The target is a DUF7683 domain-containing protein from Cyanobacteriota, and the sequence used here may be just one domain of it.

Target sequence: MITHQPLVQRVIRWYDKYGDDFIGEKVLEDVNLSHLQSLFKVESINPMYDCYLIECTEQKKYLENTFSLEIYTDLYDYFIECDAI

Starting design, a helical minibinder of 94 residues: GILSELVSLLREFLKNEGSLSPEQKEILEAFIENIEEKVESNDELFRAFYEFAEETEDEDEEFVEIVKAVIDKIFEFLLETARENRRRKRRRRQ

Computed backbone of the complex, before any changes:
């Protein structure tokens, strides 16, 4: 009973592929955490507070379809990030 | 690395916490040593958290609150270091 988890928000952020420039972000609504854990091969005990780079077609397609995004991995690096709220 | 920074932060917190008995300090020091010696990933770190929380849940209320504060420091540290981890993950592709 002494464990609690902070309130967090999941955000996809993307950056220039060869620079540090921040390009854009979108808050992800109604995130299915267990599906994200499976998609990024993270254990269920890990609440995914780190950042996770989109690297494969399965990740890209799930995120595009689920959150109505167009993901251009040839132009940008996309990360699933976690913010405290 | 990042894990050694977390361990240092936790040890400094413990050193400054004046309300702990010697036995309670030993319990927290053992937890910190377990992280330092055995944890190599965030998955293992969270497993260590939940195991420690379960082992200490029946302690007195003041100690339980201190354990919660330790866990909150760990969560805050992980959320705050994600930017540096982003840079590392991008560079590995180079």
């Amino acid at each position: 009973m002494i464990t609690h988890q902070p309130l967090v928000q999941r955000v996809i952020r993307w950056y220039d592929k060869y620079g540090d420039d921040f390009i854009g972000e979108k808050v992800l609504e109604d995130v299915n955490l267990s599906h994200l854990q499976s998609l990024f091969k993270v254990e269920s005990i890990n609440p995914m507070y780190d950042c996770y780079l989109i690297e494969c077609t399965e990740q890209k397609k799930y995120l595009e379809n689920t959150f109505s995004l167009e993901i251009y991995t040839d132009l940008y690096d996309y990360f699933i990030e976690c913010d405290a709220i | 690395g990042i894990l050694s920074e977390l361990v240092s932060l936790l040890r400094e917190f413990l050193k400054n916490e004046g309300s702990l008995s010697p036995e309670q300090k030993e319990i927290l020091e053992a937890f910190i040593e377990n992280i330092e010696e055995k944890v190599e990933s965030n998955d293992e770190l969270f497993r260590a958290f939940y195991e420690f929380a379960e082992e200490t849940e029946d302690e007195d209320e003041e100690f339980v609150e201190i354990v919660k504060a330790v866990i909150d420091k760990i969560f805050e540290f992980l959320l705050e270091t994600a930017r540096e981890n982003r840079r590392r993950k991008r560079r590995r592709r180079q």

The site spans strands and loops of the target. It includes the N-terminal segment from Met1 to Pro6, a loop carrying Glu43, Ile45, Asn46, Tyr49 and Asp50, and a strand surface where Tyr15 and Phe79 lie among acidic residues such as Asp77, Glu81 and Asp83. All structures and binding effects described here are computed, not measured. Each mutant is built on the best design so far, called the incumbent, and compared with it.

## Mutant 1: L79I, R93K

The swaps L79I and R93K are predicted to be harmless but bring no gain. In binder helix 4, Ile79 still rests on target Tyr49, trading target Cys82 for Asp83 and Ala84. In helix 5, Lys93 reproduces the arginine's contacts, including the salt bridge to target Asp77. Similar chemistry probably explains the similar result, and the starting design remains the incumbent.

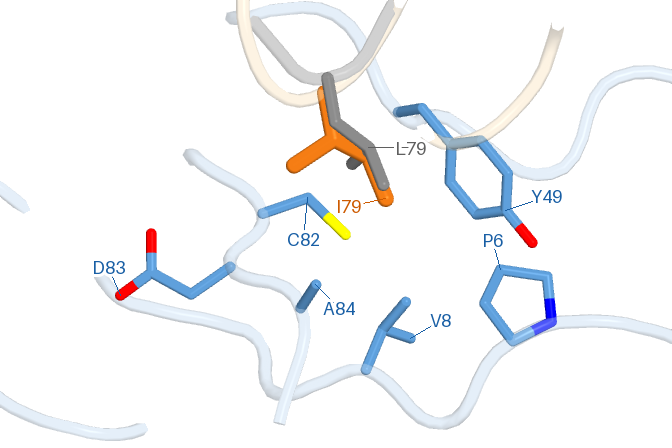
Binder swap L79I near target Tyr49, Cys82, Asp83 and Ala84, with the old side chain gray, the new one orange and target residues blue. Dashes in these pictures mark polar contacts in a single prediction; the text counts only contacts that most of the models share.

## Mutant 2: D43K, T56I, V64W

With D43K, T56I and V64W, computed binding goes down sharply. Asp43, in binder helix 3, hydrogen bonds to target Asn46 and sits near target Glu43. A lysine might seem a better neighbour for that acid, yet the mutant cannot be placed reliably on the target. Binder Thr56 and Val64 have no steady target contacts to lose, so the cause stays unclear.

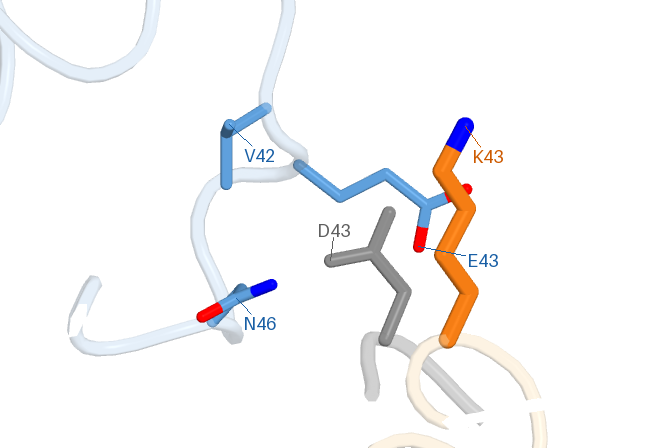
Binder swap D43K beside target Val42, Glu43 and Asn46.

## Mutant 3: D43E, K68R, L79F, R86K

Combining D43E, K68R, L79F and R86K leaves computed binding about level. Binder Glu43 keeps the hydrogen bond to target Asn46, Arg68 only grazes the target's N-terminus, and Phe79 stays on target Tyr49 while reaching Pro6, Val8 and Ala84. Binder Lys86 gives up the arginine's contact with target Phe79 but gains a hydrogen bond to Tyr15 and a salt bridge to Glu81. None of these swaps is kept.

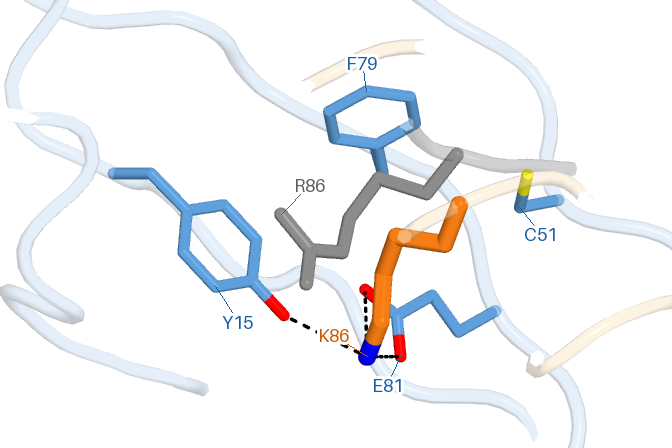
Binder swap R86K among target Tyr15, Cys51, Phe79 and Glu81.

## Mutant 4: D43Y, R90D

The pair D43Y and R90D is predicted to be very harmful, and no dependable bound structure emerges. In the incumbent, binder Arg90 forms salt bridges with target Asp20 and Asp77 and hydrogen bonds to the nearby backbone. An aspartate would probably be repelled there, though replacing binder Asp43, the partner of target Asn46, may also contribute.

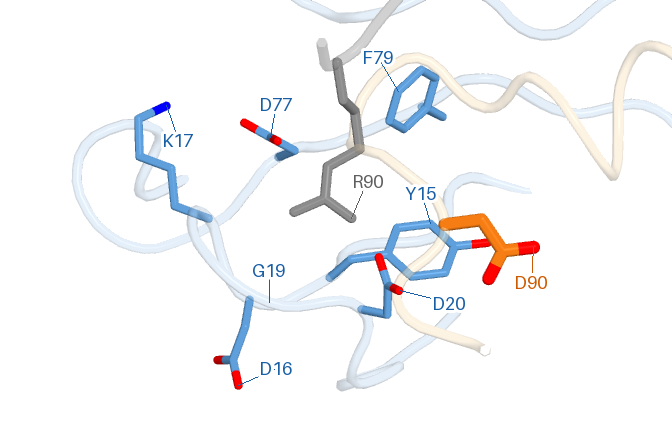
Binder swap R90D, overlaid on the earlier design's pose, near target Asp20, Asp77 and Phe79.

## Mutant 5: N42T, R90K

Computed binding goes up with N42T and R90K. In a binder loop, Asn42 only brushes target Asn46, whereas Thr42 hydrogen bonds to it. Binder Lys90 keeps the salt bridge to target Asp77 and adds a hydrogen bond to the backbone of target Lys17, while binder Arg86 takes over the bridge to target Asp20. Either swap could be responsible, and both pass into the new incumbent.

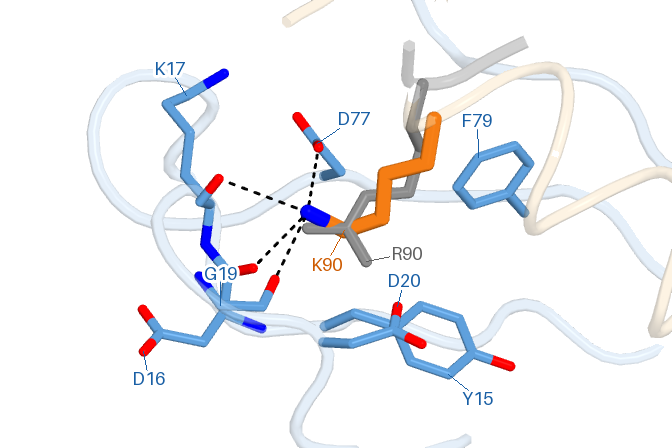
Binder swap R90K with target Asp16, Lys17, Gly19, Asp20 and Asp77.

## Mutant 6: T42S, K89I

Together, T42S and K89I are predicted to be harmful. Binder Ser42 preserves the hydrogen bond to target Asn46. In helix 5, Ile89 lies against target Leu53 and Phe79 but loses the lysine's salt bridge to target Asp50 and hydrogen bond to the Cys51 backbone. Binder Arg86 also comes off target Cys51. These losses may matter in this setting, but their effect cannot be separated from the serine's.

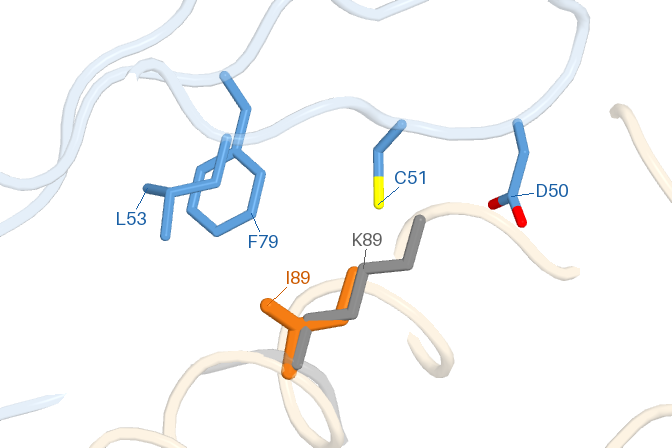
Binder swap K89I near target Asp50, Cys51, Leu53 and Phe79.

## Mutant 7: Y50W, D72Q, A82V

The swaps Y50W, D72Q and A82V send computed binding far down, leaving the binder's placement uncertain. In this incumbent, binder Tyr50 has no steady partner, Asp72 grazes target His4, and Ala82 only skims target Tyr49, Asp50 and Cys51. All three replacements are larger, but such light contacts do not explain the loss.

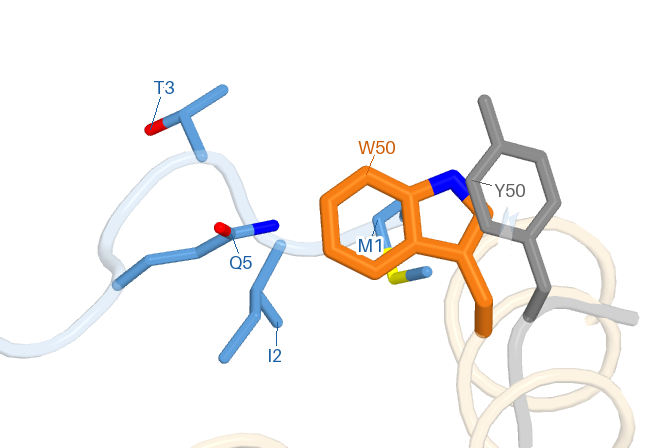
Binder swap Y50W, overlaid on the earlier design's pose, beside target Met1, Ile2, Thr3 and Gln5.

## Mutant 8: I71A, A82K

Making I71A and A82K is predicted to be helpful. Where the alanine in binder helix 5 hardly reaches the target, Lys82 lies along target Glu81, hydrogen bonds to the Cys82 backbone and forms a salt bridge with Asp83. These contacts plausibly outweigh its closeness to the positive target Arg13.

Binder position 71 has no steady contact before or after, though it could act indirectly. Nearby packing does change, with binder Phe75 gaining target Val8 and Ala84, and binder Leu78 meeting target Tyr49. Both swaps are carried forward.

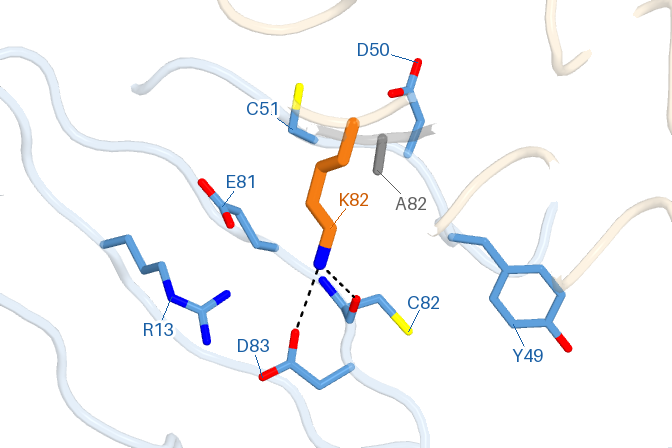
Binder swap A82K with target Arg13, Glu81, Cys82 and Asp83.

## Mutant 9: R47Y, L79V, R86V, K90H

The set R47Y, L79V, R86V and K90H is predicted to be severely harmful, with no trustworthy model of the complex. Binder Arg47, Arg86 and Lys90 form salt bridges with target Glu43, Asp20 and Asp77, respectively. Removing so much positive charge opposite an acidic surface is a likely cause, although the smaller binder Val79 may also fit target Tyr49 less well.

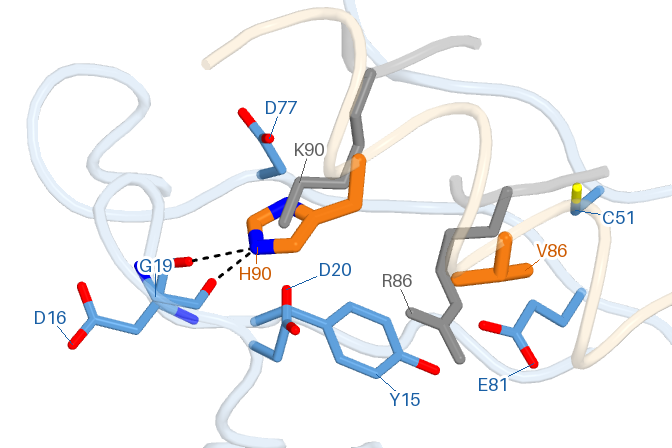
Binder swaps K90H and R86V near target Tyr15, Asp20, Asp77 and Glu81.

## Mutant 10: D72Y, F75A

Computed binding is essentially unchanged by D72Y and F75A, both in binder helix 4. Tyr72 exchanges the aspartate's hydrogen bond to target His4 for packing against Pro6. Ala75 still touches target Pro6 and Tyr49 but loses Val8 and Ala84, and binder Arg93 gains a salt bridge to target Glu55. Gains may offset losses here, and the incumbent stays.

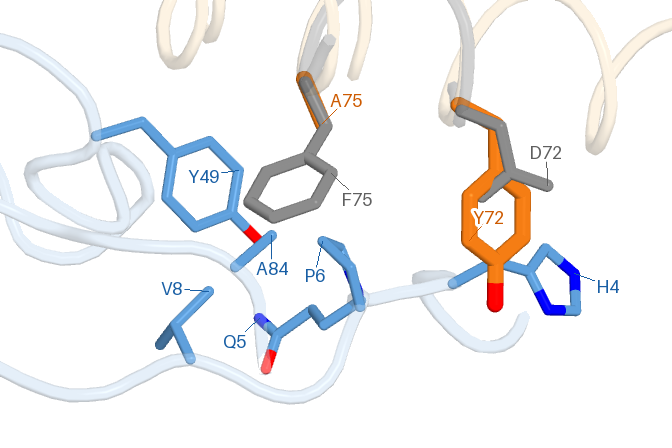
Binder swaps F75A and D72Y around target His4, Pro6, Val8, Tyr49 and Ala84.

## Mutant 11: R47F, D72N, R86I, K90Y

With R47F, D72N, R86I and K90Y, computed binding drops steeply and the binder finds no convincing position. Uncharged side chains again replace the binder's partners for target Glu43, Asp20 and Asp77, which suggests that hydrophobic bulk cannot substitute for those salt bridges. The effect of binder Asn72, at a position facing target His4, is not isolated.

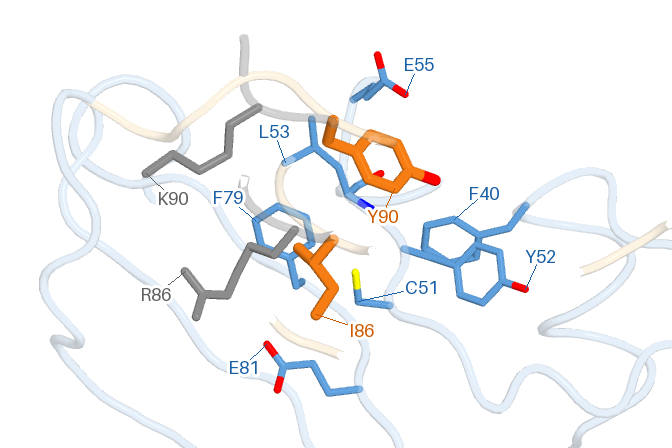
Binder swaps K90Y and R86I, overlaid on the earlier design's pose, near target Cys51, Leu53, Phe79 and Glu81.

## Mutant 12: F46S, E57A, N85R

The combination of F46S, E57A and N85R is predicted to be harmful. Phe46, in binder helix 3, covers target Ile45, Asn46, Pro47 and Tyr49, while Ser46 reaches only Pro47 and Tyr49. The binder shifts, and its Thr42 loses the hydrogen bond to target Asn46. Binder Arg85 gains a salt bridge to target Asp50 and the Ala57 backbone bonds to target His4, but these apparently fail to compensate. The missing ring is a plausible cause.

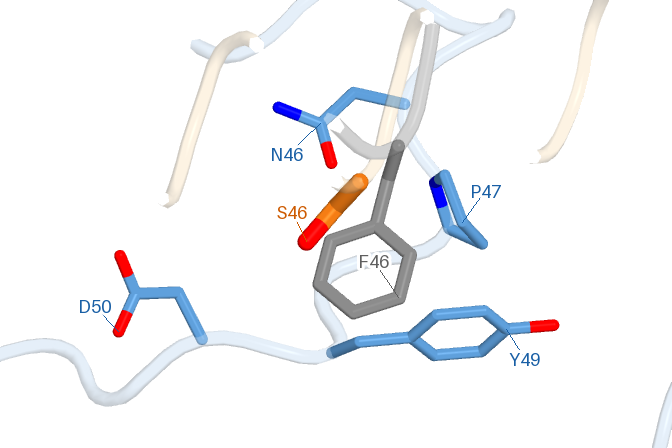
Binder swap F46S, with the old binder overlaid on the new pose, beside target Asn46, Pro47, Tyr49 and Asp50.

## Mutant 13: F46V, R83Y, K89E

Computed binding goes down greatly with F46V, R83Y and K89E, and the new contacts cannot be read with confidence. Binder Glu89 puts a negative charge where lysine pairs with target Asp50, and Val46 offers less surface to the target loop around Pro47. Either could hurt. Binder Arg83 has only a marginal contact, with target Asp20, to lose.

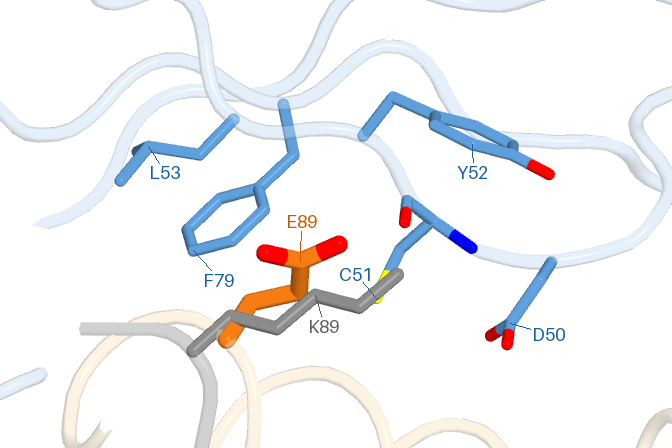
Binder swap K89E near target Asp50, Cys51, Tyr52, Leu53 and Phe79.

## Mutant 14: Y50D, E57A

The helix 3 swaps Y50D and E57A are predicted to be strongly harmful. Binder Tyr50 leans on target Ile45; Asp50 keeps that contact and adds a hydrogen bond to the backbone of target Met1. Binder Ala57 loses only a faint touch on Met1. The contacts alone do not explain the drop, but putting a charge in place of a ring beside nonpolar side chains may carry a desolvation cost.

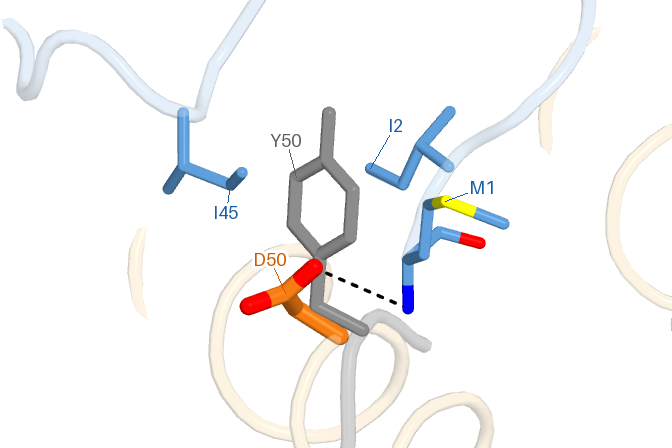
Binder swap Y50D with target Met1, Ile2 and Ile45.

## Mutant 15: K68D, A69E, D72Y, L79I

With K68D, A69E, D72Y and L79I, all in binder helix 4, computed binding goes up. Lys68 scarcely meets the target, but Asp68 hydrogen bonds to target His4, taking over the role of Asp72 as Tyr72 settles on target Pro6. Binder Ile79 contacts target Cys82 and Asp83, leaving Tyr49 and Ala84, and binder Glu69 has no steady partner.

Since D72Y and L79I each appear in earlier neutral mutants, Asp68 is an attractive explanation, though an untested one. All four swaps join the incumbent.

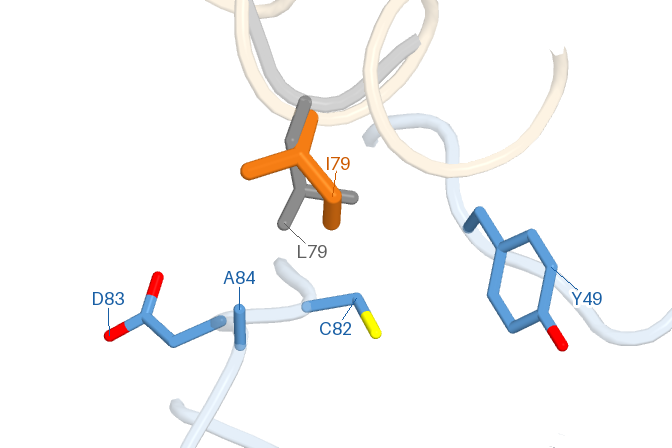
Binder swap L79I beside target Tyr49, Cys82, Asp83 and Ala84.

## Mutant 16: A30E, E76M, K89I

Adding A30E, E76M and K89I is predicted to be helpful, and all three are kept. In binder helix 4, Met76 reaches target Ala84 where glutamate has no steady contact. Binder Ile89 trades the salt bridge to target Asp50 for nonpolar contact with Cys51 and Phe79, while Glu30, in helix 2, does not steadily engage the target. Elsewhere, binder Tyr50 gains a hydrogen bond to target Gln5, and binder Phe75 leaves target Val8 and Ala84.

K89I also appears in mutant 6, where computed binding falls, so a swap should not be judged from one combination.

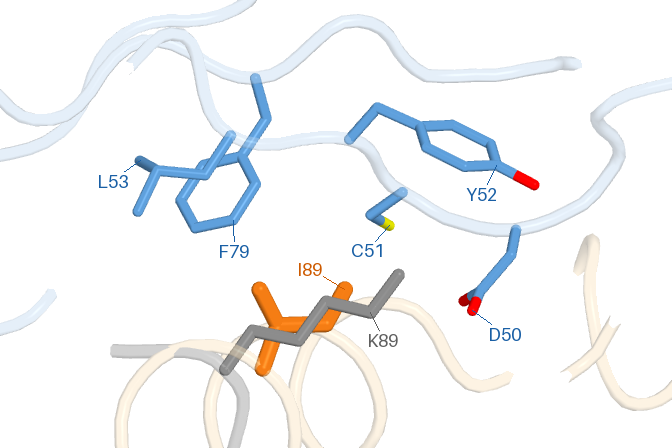
Binder swap K89I among target Asp50, Cys51, Leu53 and Phe79.

## What this target wants

Mutant 16 is the best design overall, with a confidently modelled interface and predicted binding far better than the starting design's. It carries A30E, N42T, K68D, A69E, I71A, D72Y, E76M, L79I, A82K, K89I and R90K.

Final sequence: GILSELVSLLREFLKNEGSLSPEQKEILEEFIENIEEKVESTDELFRAFYEFAEETEDEDEEFVEIVDEVAYKIFMFLIETKRENRRRIKRRRQ

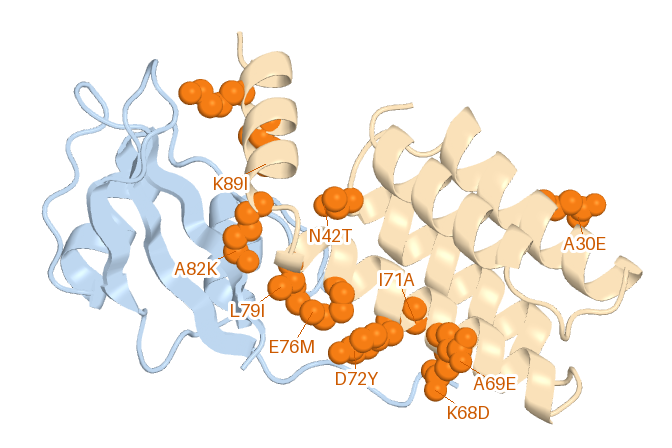
The whole final complex, with the target pale blue, the binder pale orange and side chains that differ from the start as orange spheres.

The predictions favor long, positive side chains along binder helix 5. In the final model, binder Lys82, Arg86, Arg88, Lys90 and Arg93 pair with target Asp83, Glu81, Asp50, Asp77 and Glu55, respectively. Lysine or arginine appears acceptable at binder positions 86, 90 and 93, and position 89 can hold lysine or, in a suitable background, isoleucine.

They also favor nonpolar packing from helices 3 and 4: binder Phe46 on target Pro47, Tyr50 on target Ile2 and Ile45, Met76 on target Ala84, and Phe75, Leu78 and Ile79 around target Tyr49. Binder positions 75 and 79 seem fairly forgiving. Short polar side chains complete the interface, with binder Thr42 and Asp43 bonding to target Asn46 and binder Asp68 to target Thr3 and His4, while binder Arg47 pairs with target Glu43.

The predictions disfavor stripping the positive charge from binder positions 47, 86 and 90 together, placing acids at 50, 89 or 90, shrinking Phe46, and putting lysine or tyrosine at 43. The combination of Y50W, D72Q and A82V also fares badly. Every mutant changes several residues at once, so each of these single-position lessons remains an inference.